# Fitting a minibinder to an HTH LysR-type protein

A phenylalanine lies at the heart of this site on the target, an HTH LysR-type domain-containing protein, where it meets both helices of a 65-residue minibinder. All structures and binding effects described here are predicted, not measured.

Target sequence: MNLSKVDLNLFIVFDAIYTEANLTRAGQIVGITQPAVSNALARLRETFNDPLFVRTAQGMVPTPMAQNIIGPVRNALSLLRVSVQESRIFNPLQANKTFRISMTDQIGRAS

Starting binder: SSSSDVSKIIDRFMELYKSMVNSVIEELRAEDGDEESEAVARRIIAALRRLFLALIYAVMKTQAQ

The two are predicted to dock like this:
Amino acid sequence: MNLSKVDLNLFIVFDAIYTEANLTRAGQIVGITQPAVSNALARLRETFNDPLFVRTAQGMVPTPMAQNIIGPVRNALSLLRVSVQESRIFNPLQANKTFRISMTDQIGRAS
Amino acid sequence: SSSSDVSKIIDRFMELYKSMVNSVIEELRAEDGDEESEAVARRIIAALRRLFLALIYAVMKTQAQ
């Protein structure tokens, strides 16, 4: 399954910045450029209406908002990393119609 | 009012959540997935649901402080 079409990059970048406290190193860990890291951080800041990290002499320090969300974010990414590894065996999916109908119902009920 | 700011954040979360779930479903619709691929998709959607519920709680907790 191609997770690059799912906008998980925001949360992957968030975790990397939290761990590395450095935008350049976060880019290296994720495998993207620093401009892409900065763009993801800007989108995260808009989404949460919060700076999430503050620059200091020792690097990027998380705000209270970032501290509150890092646990949930890491838990979700751990589950998704397992799912991504399983999808590397993935070839074109042969979804049956019953599964597709069930997934569509979940979307309609999410609102 | 201040409650409209929280509502806008939640609306952005719901849009992002729906977009991610739609992307998973579209990948499955475009292909005839086997049982394992469907199980992987269910795990991804479950993880996304847990994440966005936790994000909503975190935002509400931070706003209440």

At the start, binder Leu16, Met20, Leu51, Phe52 and Leu55 surround that phenylalanine, target Phe11. Each design makes substitutions in the reference, the best binder so far, and is compared with it. Substitutions carry forward only when a design becomes the reference.

## Along the two helices

If A58G were the only difference from the reference, would binding stay the same?

Result: No, it is predicted to decrease. Binder Ala58, in helix 2, rests against target Asn68, and the variant cannot be placed reliably. Losing the methyl group may cost packing or helix stability in this setting.

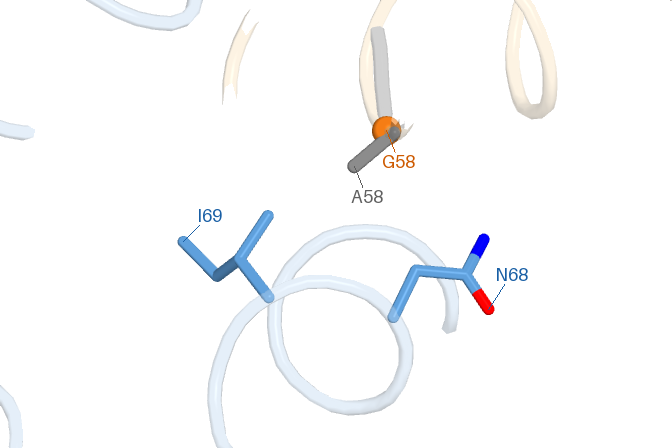
A58G is overlaid on the earlier pose near target Asn68 and Ile69, with the old side chain gray, the new orange and the target blue. Here and below, any dashes link polar atoms that lie close in one sampled model; some don't hold up in repeat predictions, and the text doesn't count them.

Does Y17L+S23N+V24E improve on the reference?

Result: No, predicted binding declines. In binder helix 1, Ser23 and Val24 lie against target Val6, while Tyr17 has no lasting contact. The variant's pose is uncertain. A charge beside that valine may be unfavorable, but no substitution is tested alone.

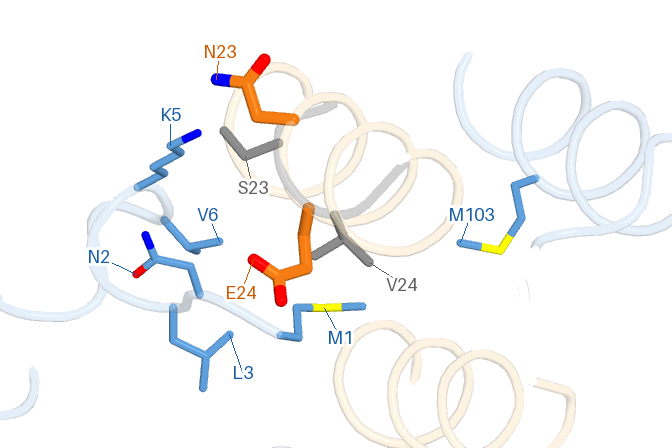
V24E and S23N are overlaid on the earlier pose near target Leu3, Lys5 and Val6.

If we introduce R50K, should we expect improvement?

Result: No, expect no meaningful change. The pose shifts, but both positively charged side chains only graze target Leu79.

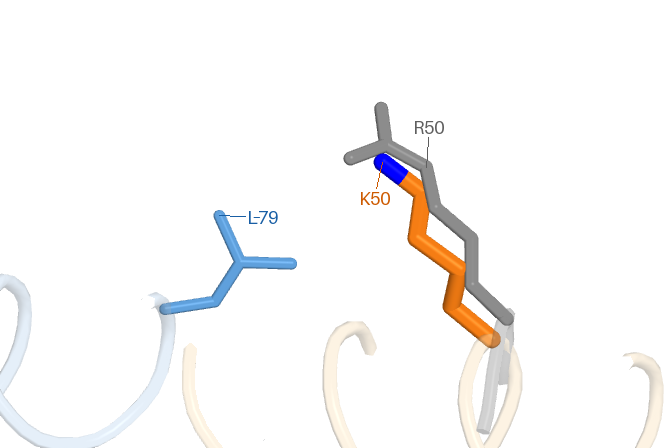
R50K is shown beside target Leu79.

## Around the connecting loop

Suppose you might order R29Q+D32S+E38L. Does it bind better or worse?

Result: Neither; it is predicted to be about the same. None of these positions holds a target contact before or after. The binder shifts, parting its Met20 from target Val6 and breaking its Glu27 salt bridge to target Lys5, apparently at little net cost.

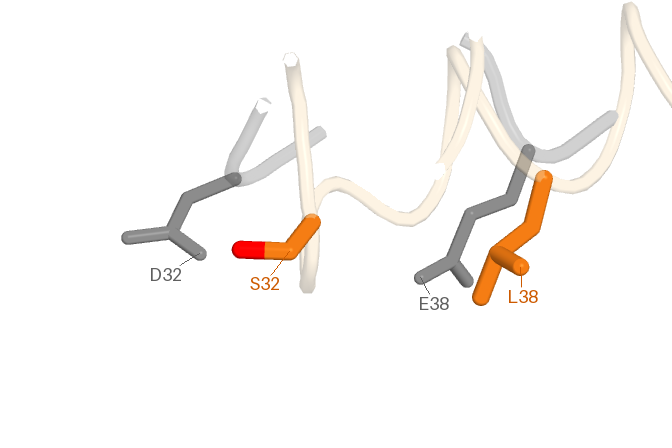
D32S and E38L are shown with the old binder overlaid on the new pose and no target residue close enough to draw.

Is L28M an order you would regret?

Result: Not really; predicted binding is unchanged. Binder Leu28 leans on target Met1, whereas methionine only brushes it, suggesting that this contact contributes little.

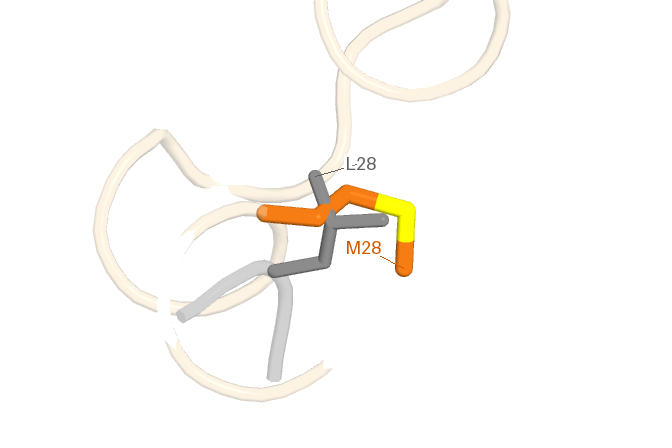
L28M is shown with the old binder overlaid on the new pose and no target residue within drawing range.

## The face of helix 2

If A54G were the only difference, would binding stay the same?

Result: No, it is predicted to increase greatly, and this design becomes the reference. Binder Ala54 presses against target Pro72, which glycine hardly touches. The pose shifts, and binder Ala58 gains contact with target Ile69. Removing the methyl group plausibly lets the helix settle better against the rigid proline ring.

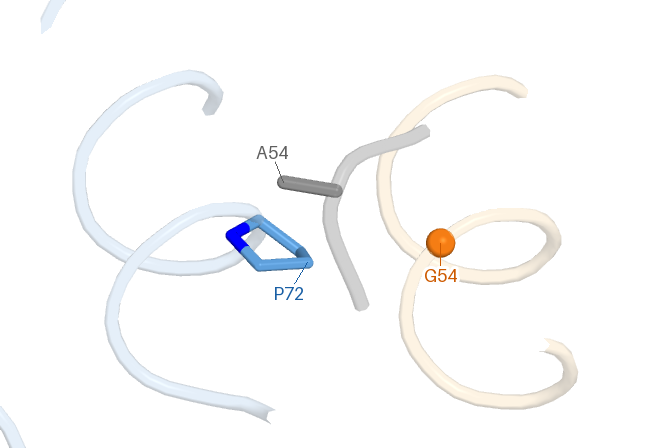
A54G is shown beside target Pro72.

Compared with the reference, does K61R improve binding?

Result: No, predicted binding declines. Lysine and arginine both just skim target Asn68, so the contacts do not explain the loss.

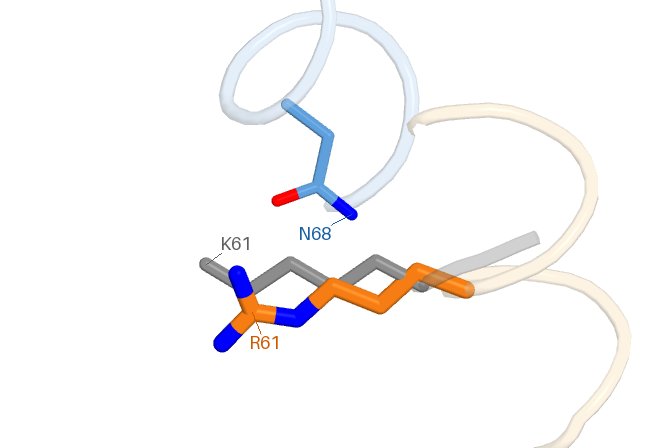
K61R is shown beside target Asn68.

Should we expect improvement from L55K?

Result: No, expect a large decline. Binder Leu55 nestles among target Phe11, Phe48 and Ile69, and the variant has no reliable pose. The likely cause is the cost of burying a charge among nonpolar side chains, which cannot replace the water it sheds.

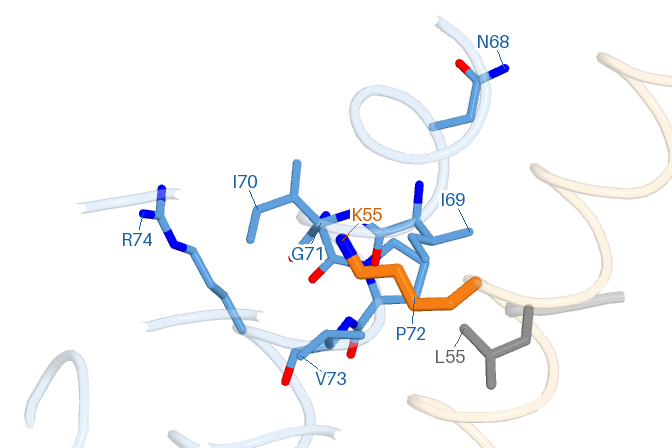
L55K is overlaid on the earlier pose near target Ile69, Pro72 and Val73.

## The target's N-terminus and neighboring helices

You are considering E31D+R50E+K61R. Does it bind better or worse?

Result: Worse; predicted binding drops. Binder Glu31 only brushes target Met1 and Asn2, while Asp31 packs against that methionine and hydrogen-bonds to its backbone. However, binder position 50 loses its faint contact with target Leu79, and binder Ser23 loses a hydrogen bond to the backbone of target Lys5. K61R still skims target Asn68 and, being unfavorable alone, may contribute.

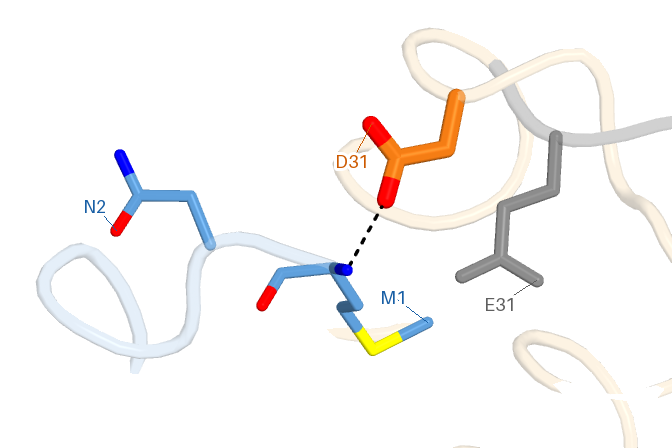
E31D is shown beside target Met1 and Asn2.

Would you regret ordering S23E+A41G+L51R?

Result: Probably; predicted binding gets far worse, with no dependable pose. In the reference, binder Ser23 contacts target Lys5 and Val6, binder Ala41 grazes target Met1, and binder Leu51 sits among target Phe11, Pro72, Val73 and Ala76. Arginine in that hydrophobic patch is the likeliest culprit, though its effect is not isolated.

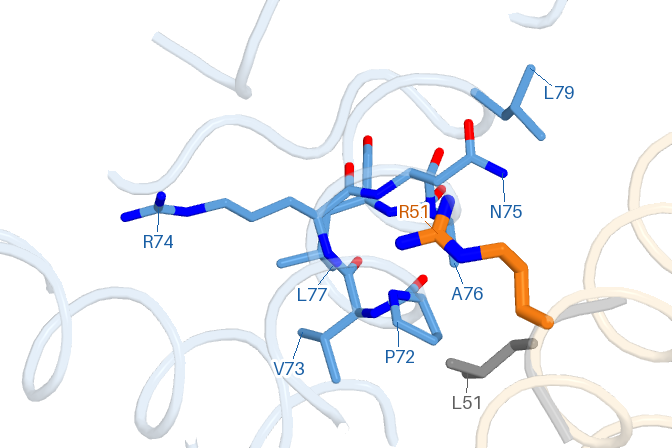
L51R is overlaid on the earlier pose near target Pro72, Val73 and Ala76.

With only L28I+E31Q+A41L changed, would binding stay the same?

Result: No, it is predicted to fall sharply. Packing on target Met1 passes from binder position 28 to positions 31 and 41. New contacts include a salt bridge from binder Arg43 to target Glu86, but binder Met20 leaves target Phe11. These exchanges do not clearly explain so large a loss.

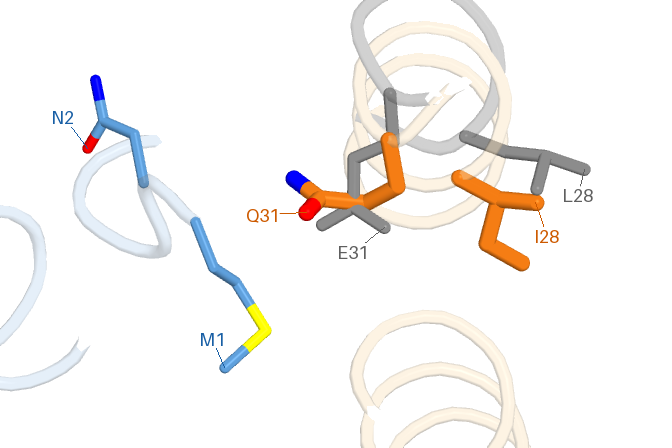
E31Q and L28I are shown near target Met1 and Asn2.

## Toward the ends of helix 2

Does the T62M version bind better than the reference?

Result: No, predicted binding declines steeply. Binder Thr62 packs against target Met65 and hydrogen-bonds to target Asn68. Methionine touches both, plus target Pro64, but loses the bond. Binder Leu51 and Ala58 also part from target Pro72 and Ile69, respectively. A small polar side chain seems to suit this spot better than added bulk.

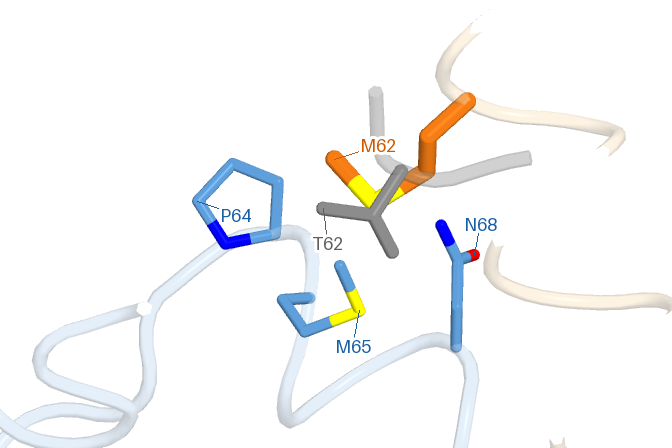
T62M is shown with target Pro64, Met65 and Asn68.

If we introduce I44W+R50Y+T62L, should the binder improve?

Result: No, expect a decline. At binder position 44, tryptophan keeps target Leu3 and Leu80 while exchanging target Met103 for Val6 and Leu8. Binder Tyr50 hydrogen-bonds to target Asn75 instead of grazing Leu79. Binder positions 62 and 23 lose their hydrogen bonds to target Asn68 and Lys5, respectively, which may outweigh the gains.

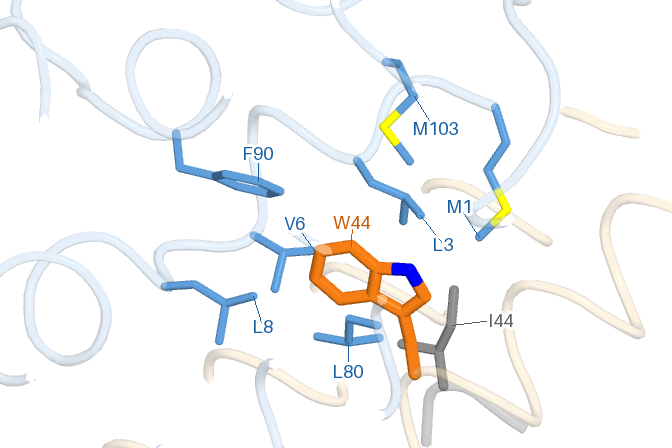
I44W is shown with target residues including Leu3, Val6, Leu8 and Leu80.

## Around target Phe48

Before ordering F13L, would you expect it to bind better or worse?

Result: Better; predicted binding improves, and F13L joins A54G in the reference. Leucine keeps the contacts with target Thr47 and Phe48. Binder Val59 now reaches target Phe48 too, while binder Met20 loses target Asp7. The smaller side chain may let both helices close around the target's aromatic ring.

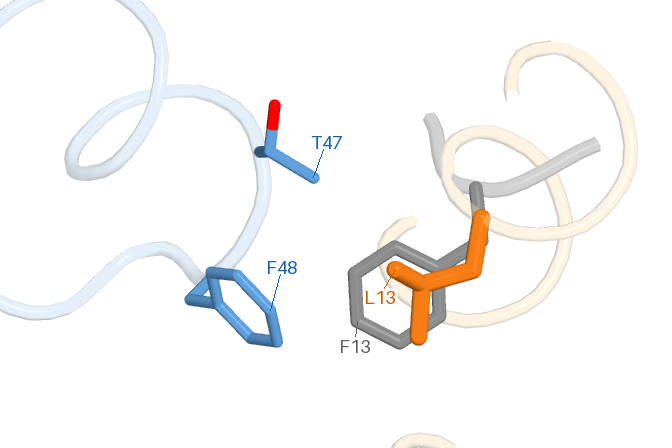
F13L is shown beside target Thr47 and Phe48.

Is G54L+L55I+V59H something you would regret ordering?

Result: Probably; predicted binding gets much worse, and no trustworthy pose emerges. Leucine may crowd target Pro72, which binder Gly54 scarcely touches. Isoleucine could fit target Phe11, Phe48 and Ile69 less well than binder Leu55, and histidine adds polarity where binder Val59 meets target Phe48 and Met65. Their effects cannot be separated.

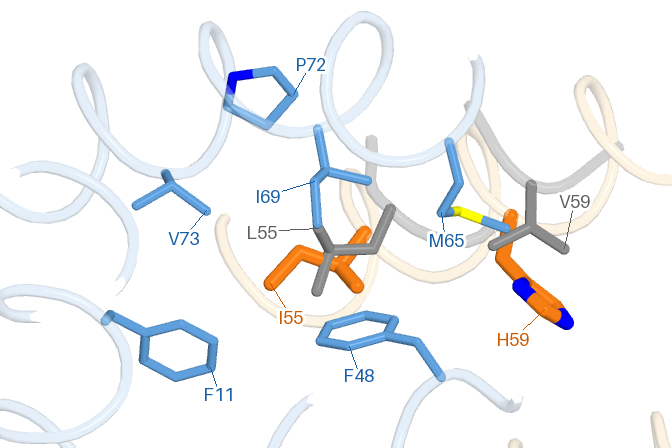
L55I and V59H are shown with target residues including Phe11, Phe48, Met65 and Ile69.

## The edges of the interface

If L28A were the only difference, would binding stay the same?

Result: Yes, it is predicted to stay about the same. In this reference, binder Leu28 only brushes target Met1, as does alanine, so there seems little to lose.

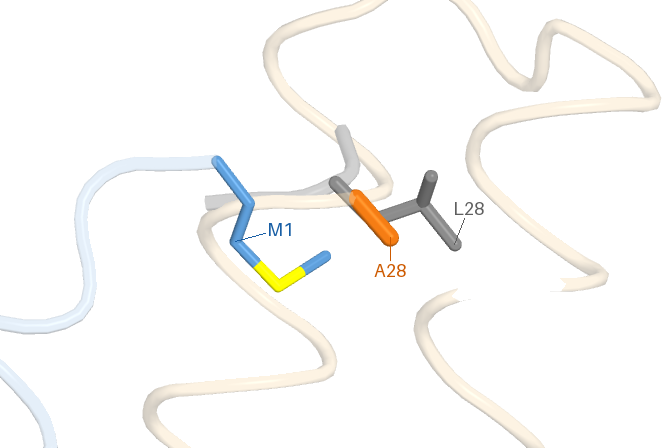
L28A is shown near target Met1.

Compared with the reference, does D5E+V40E+A58G improve binding?

Result: Yes, predicted binding improves, and all three substitutions carry forward. Binder Glu5 hydrogen-bonds to target Asn49, which the shorter aspartate hardly reaches. Binder position 40 leaves target Ser87 and grazes Met1, while position 58 loosens its packing on target Asn68 and Ile69. Binder Gln65 gains a hydrogen bond to target Asn68, although binder Met20 and Leu51 lose target Phe11 and Pro72, respectively. The new bonds may help, but no single substitution earns the credit. A58G, unfavorable in the starting binder, may be offset here or act differently in this context.

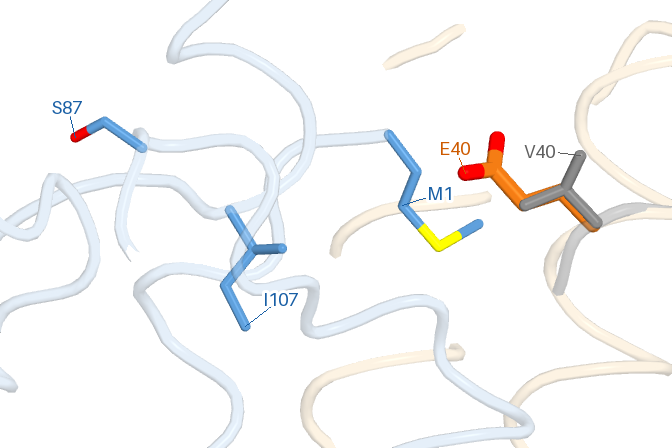
V40E is shown with target Met1, Ser87 and Ile107.

## The whole interface

The best design carries D5E+F13L+V40E+A54G+A58G. It has a confidently modelled interface and is predicted to bind far better than the start.

Final binder: SSSSEVSKIIDRLMELYKSMVNSVIEELRAEDGDEESEAEARRIIAALRRLFLGLIYGVMKTQAQ

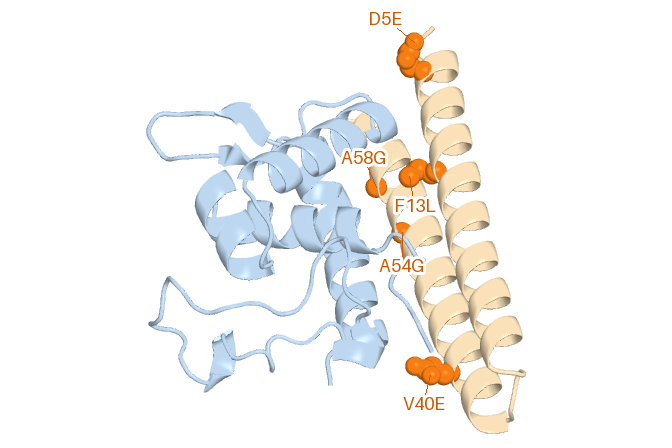
The final complex shows the target in pale blue and the binder in pale orange, with side chains that differ from the start as orange spheres.

The predictions favor a hydrophobic center with room to settle. Binder Leu16, Leu51, Phe52 and Leu55 cover target Phe11, and binder Leu13, Leu55 and Val59 meet target Phe48. On the binder, leucine is preferred to phenylalanine at position 13, and glycine is strongly preferred to alanine at 54, opposite target Pro72.

At the rim, they favor keeping binder Lys61 and Thr62, the latter hydrogen-bonded to target Asn68. The bond from binder Glu5 to target Asn49 may also help, while binder position 28 tolerates methionine or alanine.

They argue against charge at binder position 55 and probably 51, bulk at 54, and large nonpolar side chains at 62. Extra contacts at the edges do not by themselves ensure better predicted binding.